A lone tryptophan, flanked by a leucine and a cysteine, stands out on one helix of the target, a universal stress protein from Luteibacter. Around it, the site combines arginines and hydrophobic side chains on helices with a leucine-rich strand that runs into a stretch of prolines.

The target sequence is: MFHHLLVATGSHPRSFRAVCAGLRLAWCTGIPVTILFVVDVSPSGGPASQGSSRDAIAAGERLFARARRIAASLRIGCTCRYGFGSDADSVIAEAMATQDCDLLVLPPPPITKPAAREAGCDV

The starting design, a 70-residue minibinder, is: MSDYEKARRRALRILGISEERIDESFSKPNLDEEEPPPYYIIFRRGGKTYQIAIEYDENGRPSMTLRQLN

Predicted complex (target, then binder):
Amino acid sequence: MFHHLLVATGSHPRSFRAVCAGLRLAWCTGIPVTILFVVDVSPSGGPASQGSSRDAIAAGERLFARARRIAASLRIGCTCRYGFGSDADSVIAEAMATQDCDLLVLPPPPITKPAAREAGCDV
Amino acid sequence: MSDYEKARRRALRILGISEERIDESFSKPNLDEEEPPPYYIIFRRGGKTYQIAIEYDENGRPSMTLRQLN
């Protein structure tokens, strides 16, 4: 049984679909949810990197407002956080540890291939 | 039991969700501000990465497909 969901999202297309799935999952489980908006602050950039960070924060605020309206319609609460870093996997891992999350919801991959048969799951 | 029903049962056991709760939660029409389905829950457990795809039949009932991605 999971006890805290983390939804990783950002400014990329389809990122909000993960928020929708995570909020509905939080609704049906009663498990707390944190929505993490990941902001890339790679040092490889010049002045555009600083402008990109402001644009990302503005996008994050719009995303959080959308997410909170959905959560209100479902009568649930959610925590909204920014994560800053140059490596999204590291940002997410730090947030999961800090928020004590044990389930990660990610944006869907752009291409889904048939891979393995039904998994023999450990639960 | 069909292969689908086995996969669905395993996915629900992993998530710790009753079938009734998932149907109730994911059968409601899209709310304002939501994006339309399908939905994906991608998670890790025991060093493995899984994907649960939630798709809808012509009656609006959700169905779940479990895949192991690695």

At the outset, the binder's second helix lies against target Arg24, Trp27 and Cys28, the following loop passes target Phe16 and Arg17, and its first strand meets the leucine-rich strand. All structures and outcomes here are computed judgements of the interface, and none has been checked by experiment. Each trial applies its swaps to the baseline, the best design so far.

Trial 1, S25G+Y39F, is predicted to strengthen binding greatly. In the binder's second helix, Gly25 gives up the serine's packing against target Trp27 and Cys28 but keeps the backbone hydrogen bond to target Arg24. On the first strand, Phe39 settles against target Ala21, whereas the tyrosine only grazed target Arg17. A ring without a hydroxyl plausibly suits this nonpolar spot, although the binder also shifts and neither swap is tested alone. Both enter the baseline.

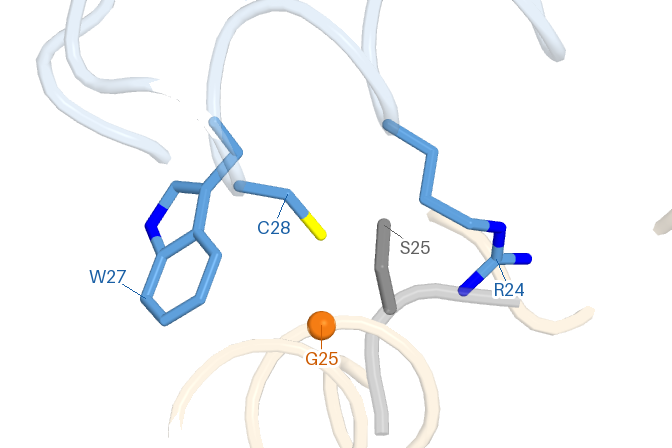
S25G is shown with the old side chain in gray, the new residue in orange, and target Arg24, Trp27 and Cys28 in blue. The close-ups each come from a single predicted structure, whose polar contacts are dashed; some don't hold up in repeat predictions, and the text doesn't count them.

With Y40L+I41Y, trial 2 gives much weaker predicted binding and is set aside. On the binder's strand, Leu40 keeps the backbone hydrogen bond to target Leu106, while Tyr41 retains the isoleucine's contact with target Leu25 and adds Val105. The binder moves, losing loop hydrogen bonds to target Ser73 and Arg24. One possibility is that tyrosine is too bulky for the isoleucine's place.

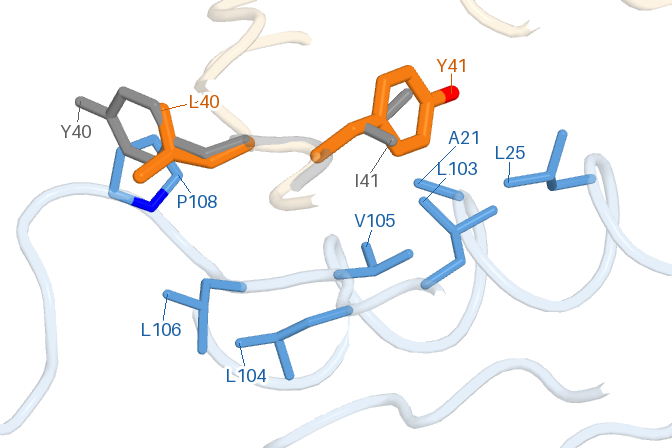
Y40L+I41Y is shown among target Ala21, Leu25, Leu103, Leu104, Val105, Leu106 and Pro108.

In trial 3, F26W+F43R is expected to hurt severely, so the baseline stands. Binder Phe26, in the second helix, had rested on target Arg24, and binder Phe43, in the strand, on target Phe2. The variant cannot be placed reliably, leaving no new contacts to interpret. Replacing an aromatic partner with a charge could be costly, as could the larger ring at position 26.

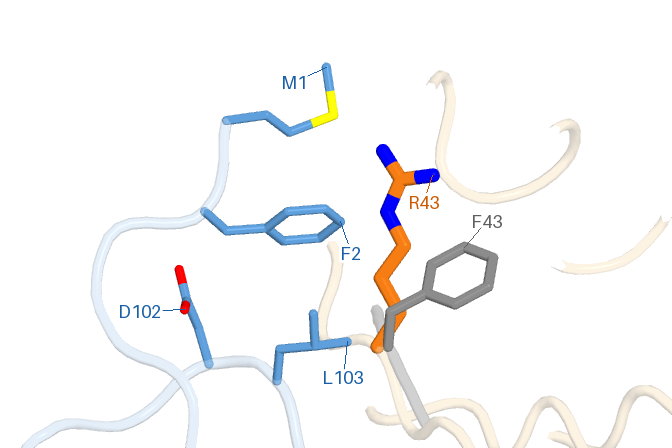
F43R appears beside target Met1, Phe2, Asp102 and Leu103.

E24I+I42Y, in trial 4, is predicted to weaken binding sharply and is dropped. Binder Ile24 touches target Trp27, as the glutamate did. The larger change is on the strand: Ile42 made a backbone hydrogen bond with target Leu104, but Tyr42 pairs with Leu106 and reaches Pro108 and Pro109. The large ring may force the strands out of their former alignment.

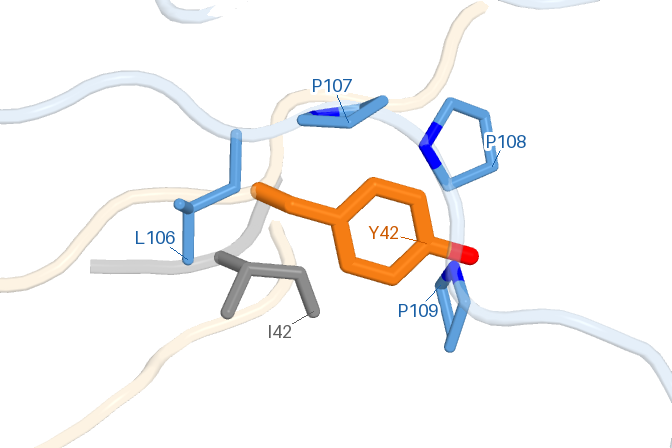
I42Y is drawn with target Leu106, Pro107, Pro108 and Pro109, with the old binder laid onto the new pose.

Trial 5, F26I+Y40F, leaves predicted binding about the same and is not adopted. Binder Ile26 loses the phenylalanine's contact with target Arg24. Binder Phe40 preserves the backbone pairing with target Leu106 and the packing on Leu106 and Pro107, adding Pro108. The tyrosine's hydroxyl therefore seems dispensable.

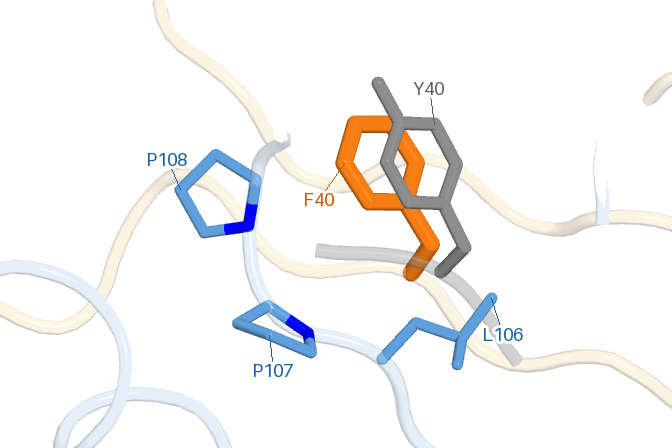
Y40F is shown against target Leu106, Pro107 and Pro108.

After I17V+E34D in trial 6, predicted binding is far weaker, and the baseline is kept. Both swaps lie in binder loops. Val17 still touches target Cys28 and Thr29, and Asp34 forms a salt bridge with target Arg24 where the glutamate had no stable partner. The binder shifts, but these local contacts do not explain so large a loss.

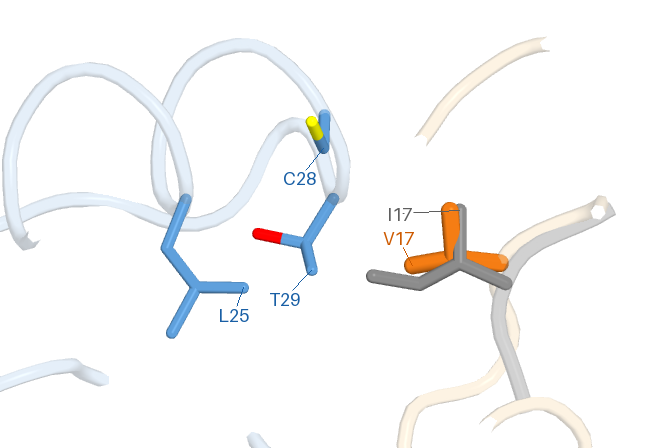
I17V appears with target Leu25, Cys28 and Thr29.

Trial 7, R21Y+P37Y, is expected to hurt and is discarded. Binder Arg21, in the second helix, had hydrogen bonded to the backbone of target Trp27 and Cys28; tyrosine keeps only the packing. In the binder's loop, Tyr37 loses the backbone hydrogen bond that proline made to target Arg17. Either polar loss could contribute, and the added rings do not appear to compensate.

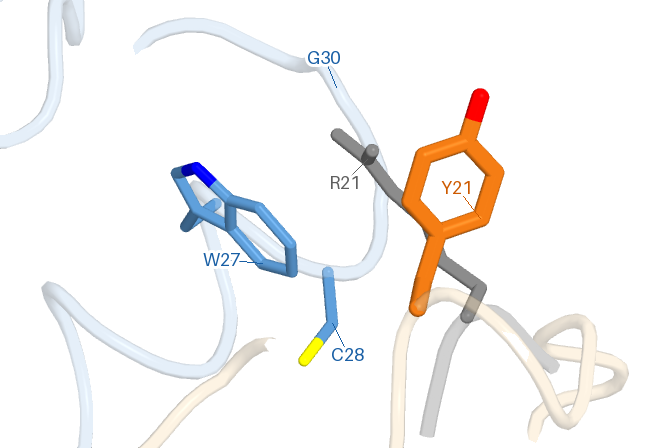
R21Y is shown near target Trp27, Cys28 and Gly30.

For R8F+P36R, trial 8, predicted binding is stronger, and both swaps join the baseline. In the binder's first helix, Arg8 had placed a positive charge near target Arg24; Phe8 instead packs against that residue and Ala21, plausibly turning repulsion into nonpolar contact. In the loop, Pro36 only brushed target Arg17, whereas Arg36 lies against it despite their like charges and forms a salt bridge with target Asp122. As the binder shifts, its Asp32 also meets target Phe16 and Cys20. The gain cannot be assigned to either swap alone.

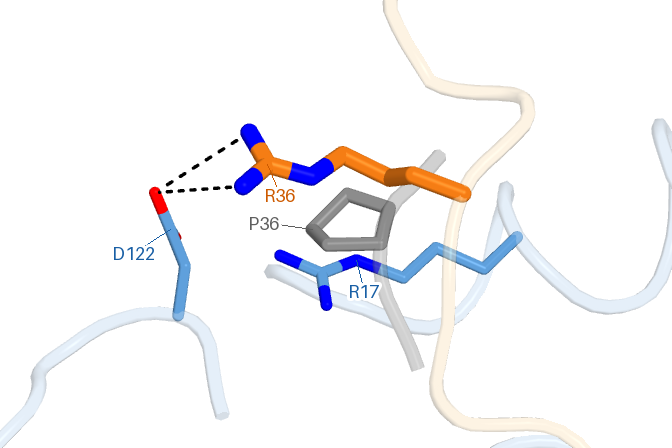
P36R is drawn with target Arg17 and Asp122.

K28R+Y40K makes little predicted difference in trial 9 and is not retained. In the binder's loop, Arg28 reproduces most of the lysine's contacts, including those with target Trp27 and Leu74. Binder Lys40 loses the ring's packing but still pairs with the backbone of target Leu106, suggesting that an aromatic side chain is optional here.

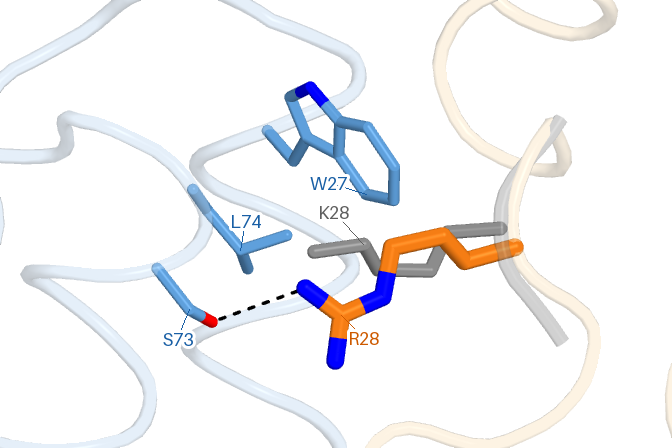
K28R appears beside target Trp27, Ser73 and Leu74.

In trial 10, F26L+R36H is expected neither to help nor to hurt, and the baseline holds. Binder Leu26 only skims target Arg24, on which the phenylalanine rested. Binder His36 has little contact with target Arg17 and no salt bridge to Asp122, so that bridge appears inessential.

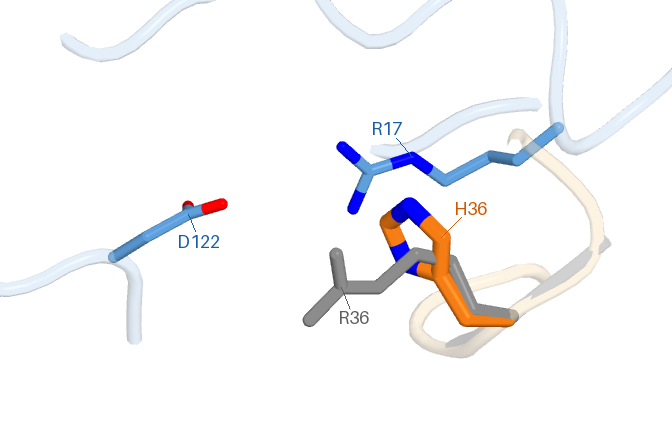
R36H is shown with target Arg17 and Asp122.

Trial 11 introduces E24D+R36W, with predicted binding essentially unchanged; neither swap is kept. Either acid at binder position 24 merely grazes target Trp27. Binder Trp36 gives up the bridge to target Asp122 and most contact with Arg17. Relief from the neighbouring like charge may offset these losses.

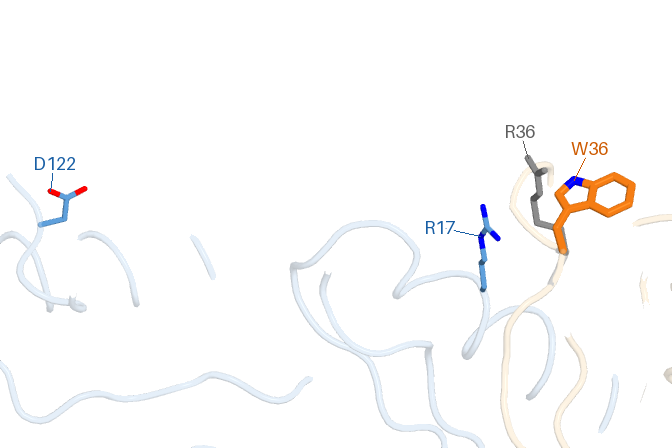
R36W is drawn alongside target Arg17 and Asp122.

With K28L+E34Y in trial 12, predicted binding stays level, as does the baseline. Binder Leu28 loses the lysine's contacts with target Trp27, Ser73 and Leu74 but keeps its backbone bond to Arg24. Further along the loop, Tyr34 remains on target Phe16 and exchanges a salt bridge with Arg17 for packing on Arg66. The changes may balance, or each may matter little.

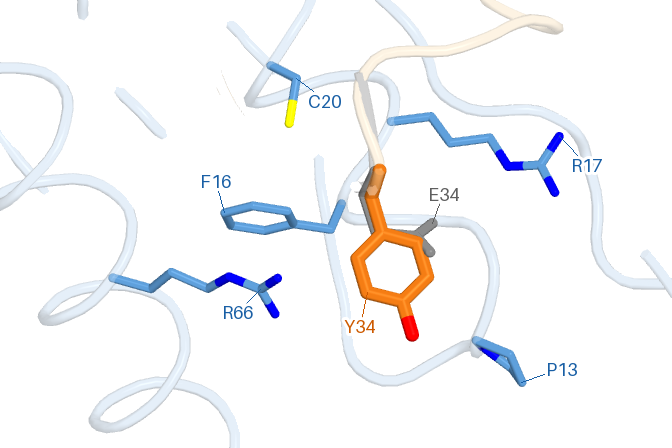
E34Y is shown among target Pro13, Phe16, Arg17, Cys20 and Arg66.

E35D+I42S, trial 13, has no clear effect on predicted binding and is left behind. In the binder's loop, Asp35 preserves both the contact with target Cys20 and the salt bridge to Arg24. On the strand, Ser42 loses touch with target Leu106 but stays paired with Leu104. A smaller side chain seems acceptable while that alignment survives.

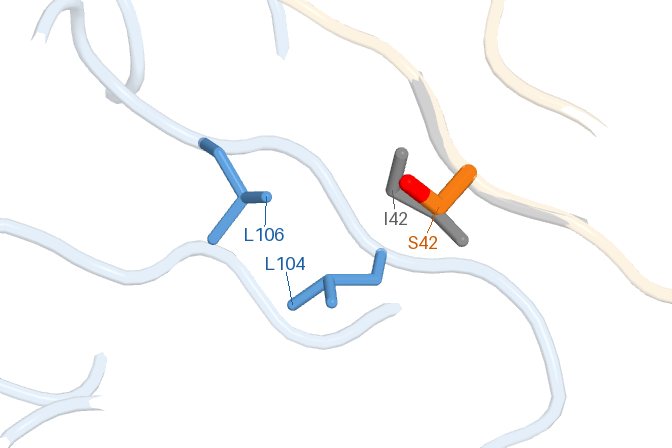
I42S appears against target Leu104 and Leu106.

Trial 14, E24S+E34P, is predicted to bind about as well as the baseline, which remains in place. Binder Ser24 is as marginal to target Trp27 as the glutamate was. Binder Pro34 loses the contacts with target Phe16 and Arg17, but its neighbour Glu33 takes up packing on target Phe16 and Cys20. The loop appears able to redistribute its contacts.

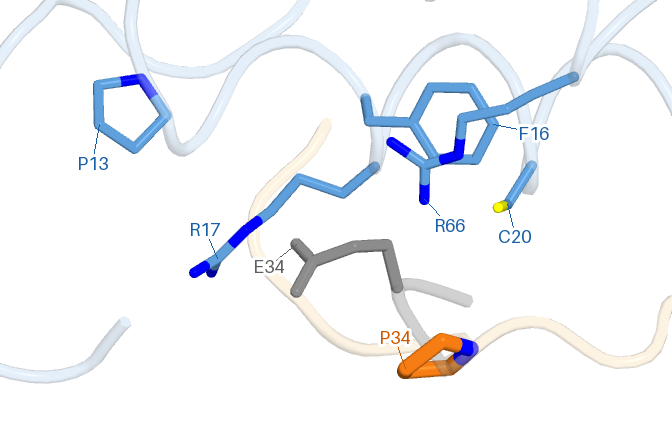
E34P is drawn with target Pro13, Phe16, Arg17, Cys20 and Arg66.

In trial 15, P29V+D32N is expected to be neutral and is not carried forward. Binder Val29 keeps the backbone bond to target Arg24 and adds packing on Arg24, Trp27 and Leu74. In the same loop, Asn32 loses the aspartate's salt bridge to target Arg66 and its contacts with Phe16, Cys20 and Ile70. A gain at one position could be masking a loss at the other.

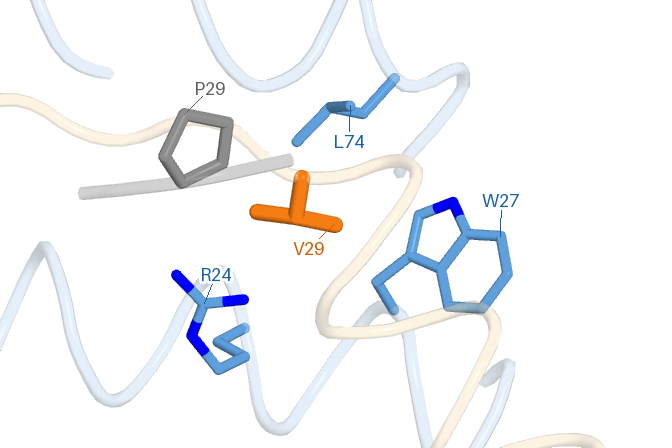
P29V is shown with target Arg24, Trp27 and Leu74, with the old binder superimposed on the new pose.

R21L+F26D, in trial 16, is predicted to weaken binding and is rejected. The side chain of binder Leu21 cannot make the arginine's hydrogen bond to the backbone of target Cys28. Binder Asp26 loses the ring's contact with target Arg24 and forms no lasting salt bridge in its place. Both replacements of binder Arg21 accompany a decline, which suggests that its hydrogen bonding matters, though neither is made alone.

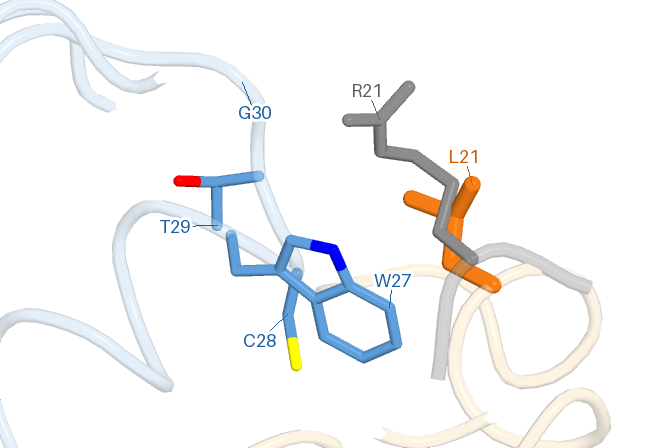
R21L appears near target Trp27, Cys28, Thr29 and Gly30.

Trial 17, L31Y+F39W, brings no appreciable change in predicted binding and is not adopted. In the binder's loop, Leu31 had nestled among target Leu23, Arg24, Ile70 and Leu74, whereas Tyr31 finds no stable contact. On the strand, Trp39 covers target Ala21 as the phenylalanine did. The contacts do not explain why the loss of the leucine's packing is tolerated.

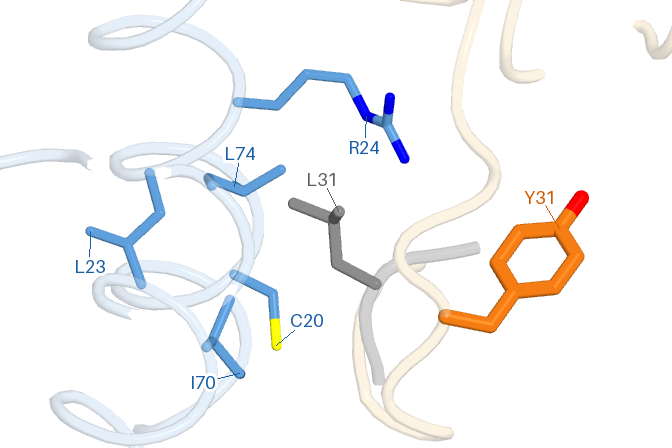
L31Y is shown with target Cys20, Leu23, Arg24, Ile70 and Leu74.

The best design overall is that of trial 8, which carries R8F+S25G+P36R+Y39F. Its interface is modelled with confidence, and its predicted binding is much stronger than that of the starting design.

Its sequence is: MSDYEKAFRRALRILGISEERIDEGFSKPNLDEEERPPFYIIFRRGGKTYQIAIEYDENGRPSMTLRQLN

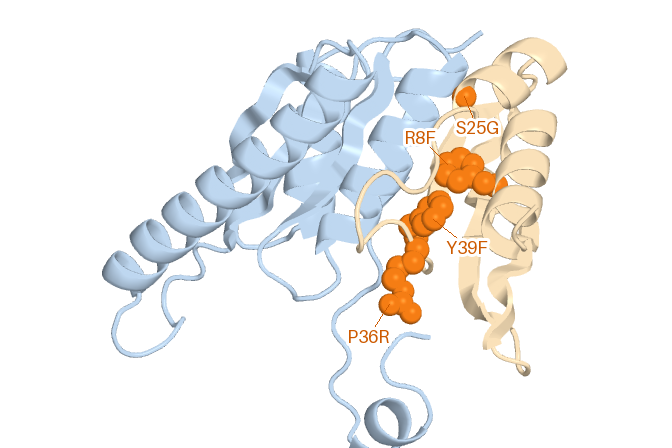
The whole final complex has the target in pale blue, the binder in pale orange, and the side chains that differ from the start as orange spheres.

Against this target, the predictions favor a binder strand whose positions 40 and 42 pair with the backbones of target Leu106 and Leu104. Position 40 accepts tyrosine, phenylalanine or lysine, and position 42 isoleucine or serine. Alongside them, binder Ile41 and Phe43 supply hydrophobic partners for target Leu25 and Phe2. Over the target's helix, the favored combination has aromatic rings at binder positions 8 and 39 covering target Ala21, glycine at 25 with its backbone bonded to target Arg24, and arginine at 21 reaching the backbone of target Cys28. Binder position 26 accepts phenylalanine, leucine or isoleucine. The binder's loop from 28 to 36 offers acids to target Arg17, Arg24 and Arg66, yet tolerates varied side chains and the loss of individual salt bridges.

The predictions argue against tyrosine at binder position 41 or 42, arginine at 43, tryptophan or aspartate at 26, replacement of Arg21, and the pairing of valine at 17 with aspartate at 34. Because each warning comes from a double swap, the individual blame is uncertain. On the whole, they favor keeping the strands aligned and the target's nonpolar patches covered, without adding bulk at binder positions 41 and 42.